Mutating an antibody against a CsbD-like protein

The target is a bacterial CsbD-like domain-containing protein.

Target sequence (residues written without a prefix): MNWDVIQGKWKQLKGDTQSYWGKLTDDDVDRAAGDREKLVGIVQERYGLAKDDAERQVDEFAAKHSA

Starting antibody Fv (heavy chain H: and light chain L:, each numbered sequentially): VH: QVQLVQSGAEVKKPGSSVKVSCKASGGTFSKDESHWVRQAPGQGLEWIGRIILFFGLLNYNQKFKGRATITADKSTSTAYMELSSLRSEDTAVYYCAREYDDGWFDAHYWGQGTLVTVSS VL: QIQLTQSPSSLSASVGDRVTITCSASSSSTNYYWYQQKPGKAPKAWIYYANKLYSGVPSRFSGSGSGTDYTLTISSLQPEDFATYYCQQEGPSPATFGGGTKVEIK

A model of the two together, with the target as the first chain:
Amino acid sequence: MNWDVIQGKWKQLKGDTQSYWGKLTDDDVDRAAGDREKLVGIVQERYGLAKDDAERQVDEFAAKHSA
Amino acid sequence: QVQLVQSGAEVKKPGSSVKVSCKASGGTFSKDESHWVRQAPGQGLEWIGRIILFFGLLNYNQKFKGRATITADKSTSTAYMELSSLRSEDTAVYYCAREYDDGWFDAHYWGQGTLVTVSS
Amino acid sequence: QIQLTQSPSSLSASVGDRVTITCSASSSSTNYYWYQQKPGKAPKAWIYYANKLYSGVPSRFSGSGSGTDYTLTISSLQPEDFATYYCQQEGPSPATFGGGTKVEIK
Repeated sequence: MNWDVIQGKWKQLKGDTQSYWGKLTDDDVDRAAGDREKLVGIVQERYGLAKDDAERQVDEFAAKHSA
Repeated sequence: QVQLVQSGAEVKKPGSSVKVSCKASGGTFSKDESHWVRQAPGQGLEWIGRIILFFGLLNYNQKFKGRATITADKSTSTAYMELSSLRSEDTAVYYCAREYDDGWFDAHYWGQGTLVTVSS
Repeated sequence: QIQLTQSPSSLSASVGDRVTITCSASSSSTNYYWYQQKPGKAPKAWIYYANKLYSGVPSRFSGSGSGTDYTLTISSLQPEDFATYYCQQEGPSPATFGGGTKVEIK
């Protein structure tokens, strides 16, 4: 899975990101900046998740939008 | 105009179980996040747990782990909370709270509450 | 588990007064919410993410805070603001509530 692809189209993915995670604000998406570790941390914060649960969600999202 | 309608009040004996339902109507949920909260008479609010079906997430307050079971049925937009091995201190109003799944986080709904009375 | 301590547990104030309610966490958490509950009714979602008002909440209400210390402020108390207010954190499991602050209007 190539996070360079996700980062390169991050602005285009804002709507998809917030549709996938309804708790993320506009500022949350902007703070993530297409960075995997930042997005994991933001999802953890907004959903109160263990890191591995947030990582699984982020990797599933990335898989949907990398192909 | 989303409504959350909970099942009716119940009177239970110690050692038995209760299952409270919470049905969403007036809207469509695709990623239901359901919380259960209780309030004993004259007391504050206590979180029991939550379920998010879309993410396969279940989280319980450890105080209730082993006694509380939270489930949801997406096809009927209904969440359930079952509490087993009831004691008198479980007497409370049980609330469901559900999130509206349209990207609008500030739409947060509570059911009317279900009084569960545990008495011998 | 994170304990939330609300202060005061109750207060009486006059219409028009500025009212401040505090919520202190035993350790840092990320998401803070406020709820309003009137006698015999379910709680209502009031403030999310520490400082954002839910739809329909009067603008005289505001929230602030960071780290472990959070506040709910009513800039000019009205008779309909008679209620108990609860703070909540949603970060590490379990979610926890403060003990509530009962606001009475004189």

Every structure and binding effect here is a computed best guess, not a measurement.

Q: Do H:E33P and L:T30K sacrifice binding strength?

A: Yes, predicted strength falls sharply. H:E33 forms a salt bridge with K23, while L:T30 rests against E45 and hydrogen-bonds to its backbone. Proline cannot pair with lysine's charge, a plausible cost, but the mutant has no reliable pose to inspect.

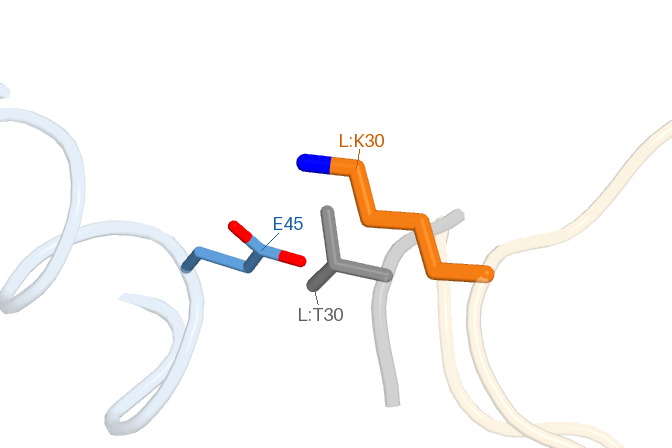
L:T30K beside E45, with the old side chain gray, the new one orange and target residues blue. Throughout, dashed lines are the polar contacts of just the one model drawn; only those that persist from model to model count as bonds in the text.

Q: Are H:E99Y and L:N31Y likely to strengthen binding?

A: No, they are predicted to weaken it greatly. Tyrosines replace another salt-bridge partner of K23 and a small amide that hydrogen-bonds to E45 and R46. Lost charge or added bulk could be responsible, though the new arrangement is uncertain.

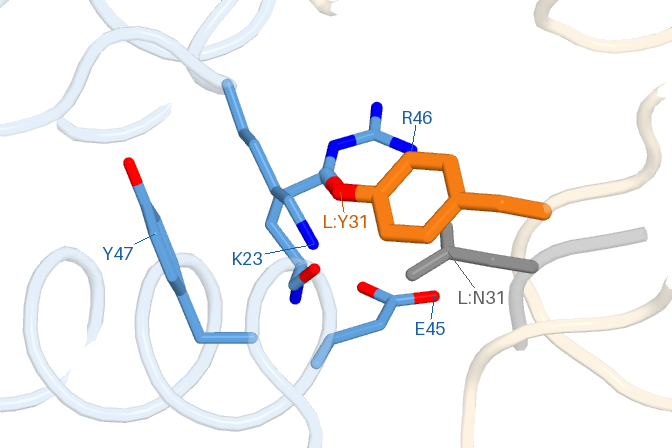
L:N31Y with K23, E45, R46 and Y47.

Q: If the working design acquires H:E33D and H:R50H, which way would binding move?

A: Far downward in the prediction, with no dependable placement on the target. Aspartate keeps the charge but may be too short to reach K23, and histidine may miss the hydrogen bond H:R50 makes to the Y47 backbone.

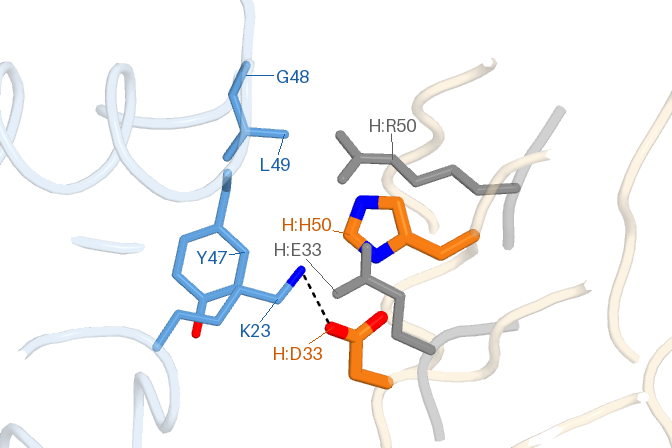
H:R50H and H:E33D with K23, Y47, G48 and L49.

Q: Which direction does affinity move with H:R50A and L:N31D?

A: Computed affinity drops steeply. Alanine cannot keep arginine's bond to Y47. Aspartate might attract R46, but unlike asparagine, its side chain cannot donate hydrogen bonds to backbone carbonyls. Without a trustworthy pose, these remain inferences.

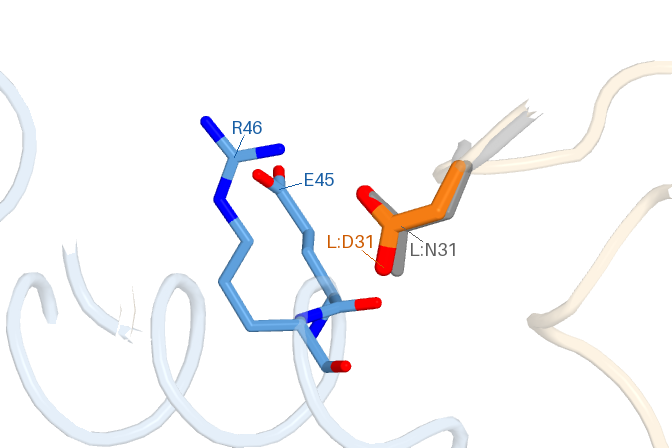
L:N31D near E45 and R46, overlaid on the earlier design's pose.

Q: Do H:E33H and H:L57R cost binding strength?

A: Yes, a large loss is predicted. The design gives up an acid beside K23 and puts a charge where leucine lies against L49 and D53. Either could hurt, and how this design docks is unresolved.

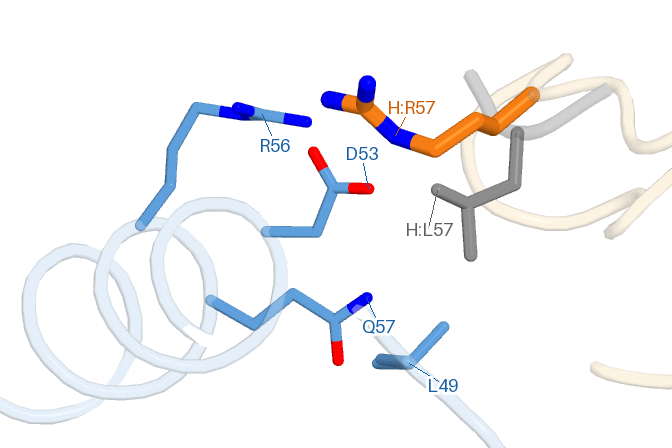
H:L57R near L49, D53, R56 and Q57, overlaid on the earlier design's pose.

Q: Are H:L57I and L:E90N likely to tighten binding?

A: Yes, predicted binding improves, and both mutations enter the working design. H:I57 keeps leucine's packing against L49 and D53, while L:N90 gives up a salt bridge to K23 and only grazes the target. H:R50 gains a hydrogen bond to the G48 backbone, but H:I52 leaves Y47, and bonds from L:T30 to E45 and from L:N31 to the R46 side chain disappear. These contacts do not readily explain the gain.

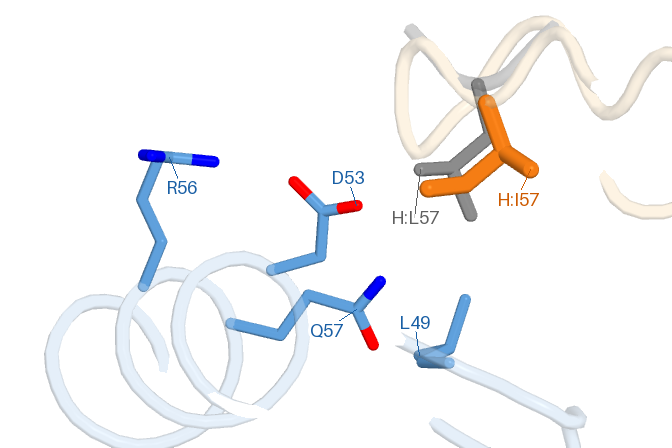
H:L57I with L49, D53, R56 and Q57.

Q: Suppose the working design acquires H:G103I and H:W104S. Where would binding go?

A: Upward, by prediction, so both are carried forward. Where glycine has no lasting contact, H:I103 packs against K23 and T25 and makes a backbone-to-backbone hydrogen bond with G22. H:D101 also gains packing and a hydrogen bond with Y47. Neither residue at H:104 steadily engages the target, so isoleucine seems the likelier contributor, though it is not tested alone.

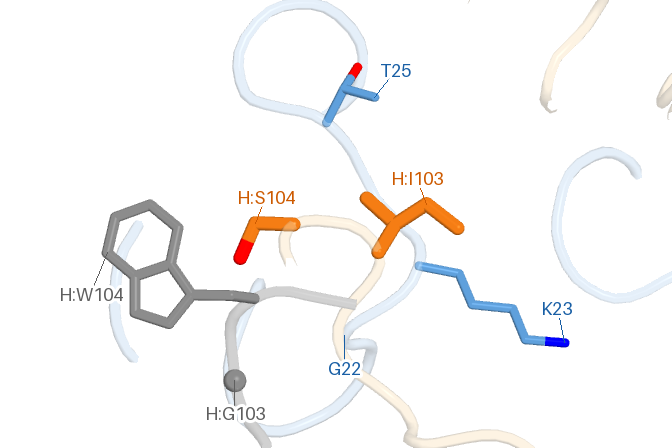
H:G103I and H:W104S with G22, K23 and T25, the old binder overlaid on the new pose.

Q: Which way does affinity move with H:F55L and H:F105L?

A: Sharply downward, as modelled. H:F55 nestles among Y20, W21, Y47 and Q57. Leucine keeps Y47 and Q57, adding a backbone hydrogen bond to the latter, but loses Y20 and W21. H:F54 and H:K31 also let go of Y20. Position H:105 has no stable contact before or after, which suggests the disrupted aromatic cluster matters more.

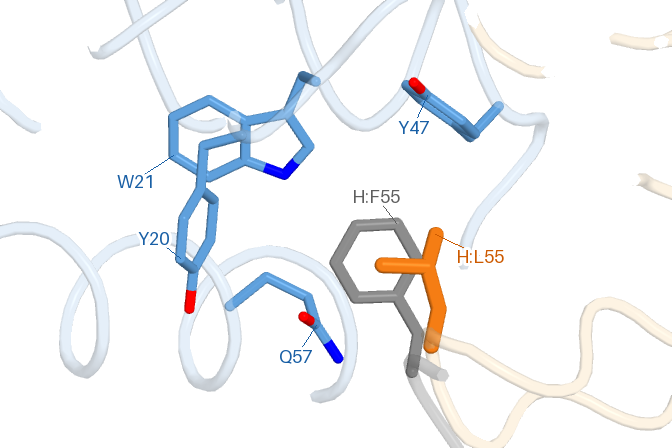
H:F55L with Y20, W21, Y47 and Q57.

Q: Do H:R50I and L:T30Y sacrifice binding strength?

A: Yes, predicted strength declines. L:Y30 extends its packing from E45 to Q44 and G48, but H:I50 loses arginine's bonds to the Y47 and G48 backbone, and H:D101 loses its bonds to G22 and Y47. The wider packing apparently cannot repay those losses.

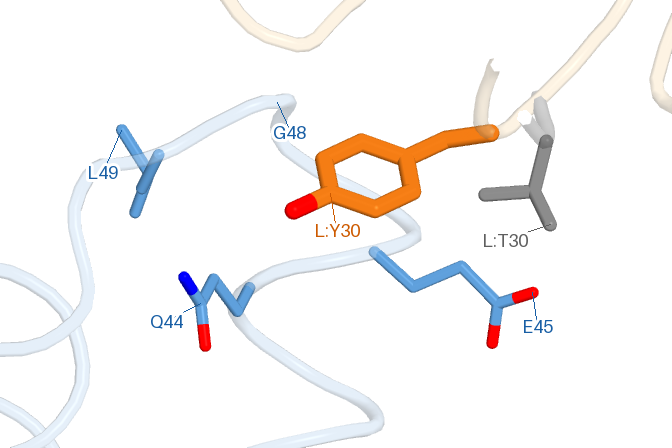
L:T30Y with Q44, E45, G48 and L49.

Q: Is stronger binding likely with H:R50Q and H:D101S?

A: No, weaker binding is expected. The shorter glutamine merely brushes the stretch that arginine bonds to. H:S101 lies against G22 and K23 but lacks aspartate's hydrogen bonds to G22 and Y47, and H:I103 loses its hold on G22 and K23. New contacts elsewhere, including H:F105 against K23, seem insufficient to compensate.

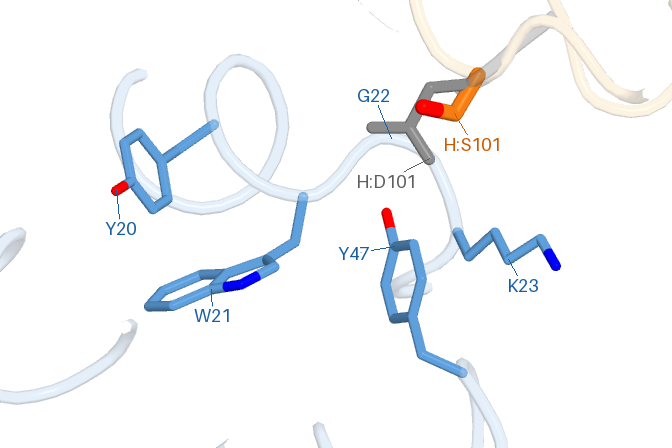
H:D101S with Y20, W21, G22, K23 and Y47.

Q: If the working design takes on H:F55L and L:T30K, which way would binding move?

A: Far downward, according to the prediction. L:K30 adds a salt bridge to E45, yet H:L55 again loses Y20 and W21, and H:F54 again parts from Y20. A new charge pair probably cannot replace that aromatic packing.

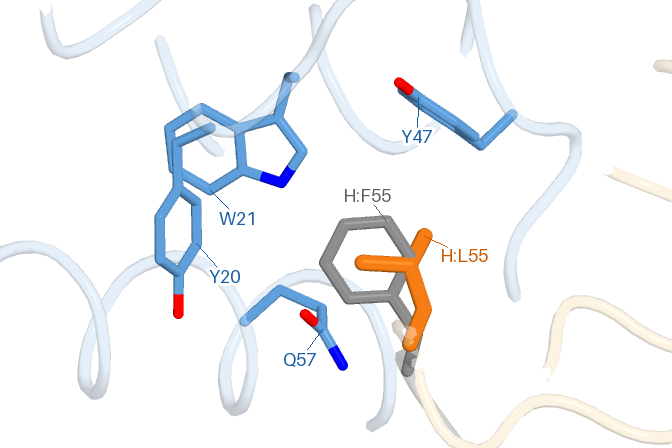
H:F55L among Y20, W21, Y47 and Q57.

Q: Where does affinity go with H:I57N and H:I103V?

A: Computed affinity falls a long way. H:N57 stays against L49 and hydrogen-bonds to D53, while nearby H:F55 loses Y47. The smaller H:V103 keeps K23 but loses T25 and the G22 backbone bond. Both mutations remove hydrophobic surface, which may loosen the fit.

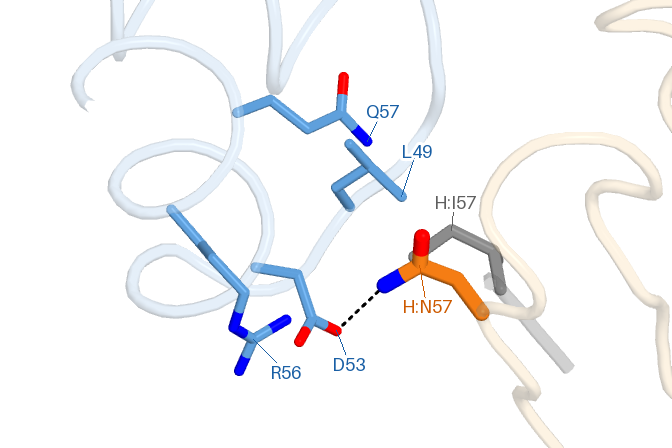
H:I57N with L49, D53, R56 and Q57.

Q: Do L:N31Y and L:N90I give up binding strength?

A: Yes, the predicted loss is large. L:Y31 still packs against E45 and R46 but trades bonds to their backbone for one to the R46 side chain. L:I90 loses asparagine's faint contact, and L:Y49 loses T25 and its bond to the K23 backbone. Both designs containing L:N31Y fare badly, suggesting that a compact amide fits this spot better.

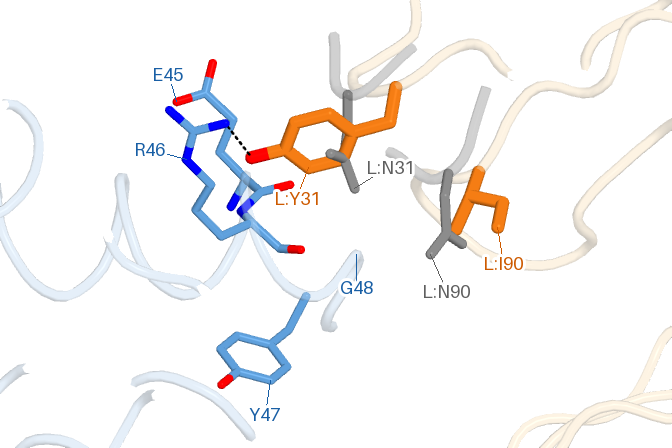
L:N31Y and L:N90I with E45, R46, Y47 and G48.

Q: Are H:R50Y and L:Y49F likely to strengthen binding?

A: No, modelled binding is much weaker, and no convincing pose emerges. Phenylalanine lacks the hydroxyl with which L:Y49 bonds to the K23 backbone, and a rigid ring at H:50 may not reproduce arginine's bonds to Y47 and G48.

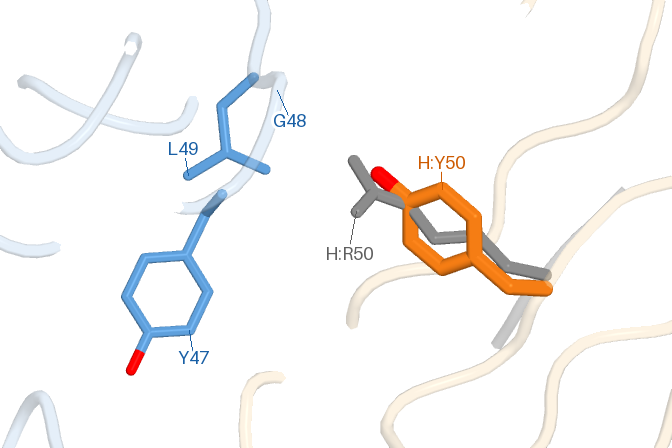
H:R50Y near Y47, G48 and L49, overlaid on the earlier design's pose.

Q: Were the working design to acquire H:F55L and H:D101E, how would binding move?

A: Steeply downward in the prediction. Glutamate preserves aspartate's hydrogen bonds and adds packing against K23, but H:I103 loses G22 and K23, perhaps displaced by the longer acid. H:L55 once more lacks Y20 and W21, so glutamate cannot be singled out.

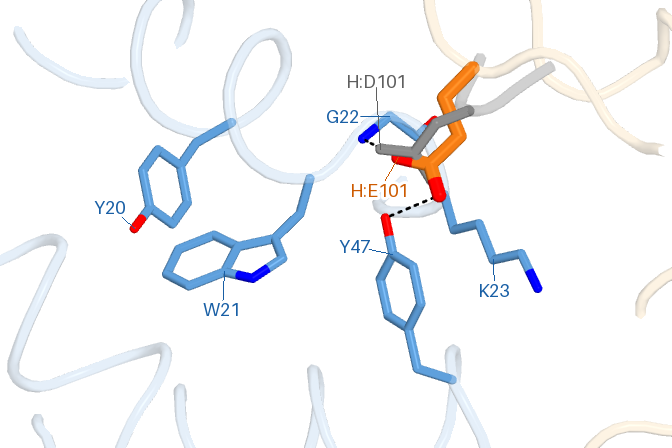
H:D101E with Y20, W21, G22, K23 and Y47.

Q: Which direction does affinity take with H:K31V and H:D101A?

A: Predicted affinity drops greatly. Valine loses lysine's bonds to the S19 and Y20 backbone, and alanine only skims G22 and K23, without aspartate's hydrogen bonds. H:I103 loses G22 and K23 while picking up Q18, and H:R50 ends up near the like-charged K23. Removing these polar anchors may let the interface slip.

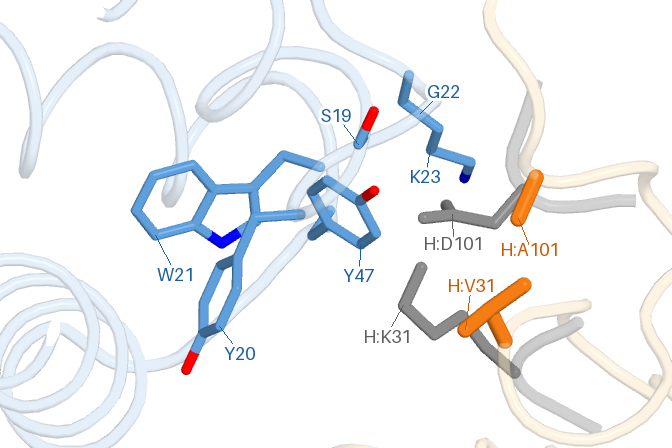
H:D101A and H:K31V with S19, Y20, G22, K23 and Y47.

The best design carries H:L57I, H:G103I, H:W104S and L:E90N, and is predicted to bind far better than the start, with a confidently modelled interface.

Its sequence: VH: QVQLVQSGAEVKKPGSSVKVSCKASGGTFSKDESHWVRQAPGQGLEWIGRIILFFGILNYNQKFKGRATITADKSTSTAYMELSSLRSEDTAVYYCAREYDDISFDAHYWGQGTLVTVSS VL: QIQLTQSPSSLSASVGDRVTITCSASSSSTNYYWYQQKPGKAPKAWIYYANKLYSGVPSRFSGSGSGTDYTLTISSLQPEDFATYYCQQNGPSPATFGGGTKVEIK

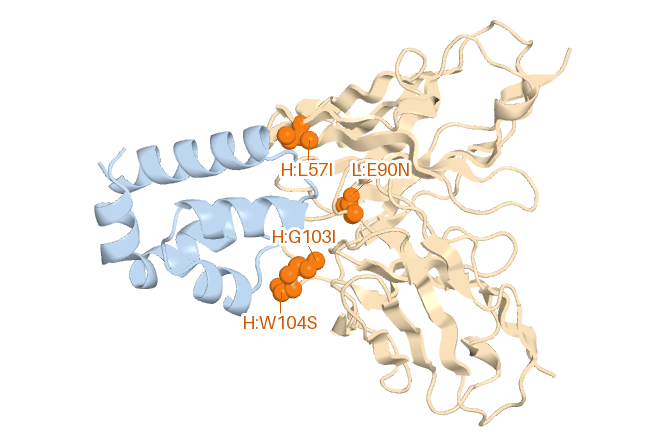
The whole final complex, with the target pale blue, the binder pale orange and side chains that differ from the start as orange spheres.

The predictions favor a binder that surrounds K23, with glutamates at H:33 and H:99 pairing with its charge and isoleucine at H:103 packing against it and T25. The acid at L:90 appears dispensable. They also favor phenylalanines at H:54 and H:55 against the aromatic patch of Y20, W21 and Y47, and a branched hydrophobic residue at H:57 beside L49.

Much of the remaining interface is hydrogen bonding to the target's backbone. Here the predictions prefer long basic side chains at H:31 and H:50, aspartate at H:101, asparagine at L:31 and tyrosine at L:49. They disfavor shrinking H:F55, enlarging L:N31, replacing H:R50 or the heavy-chain glutamates beside K23, and trading backbone bonds for extra packing. Because the mutations come in pairs, each single-position preference is an inference.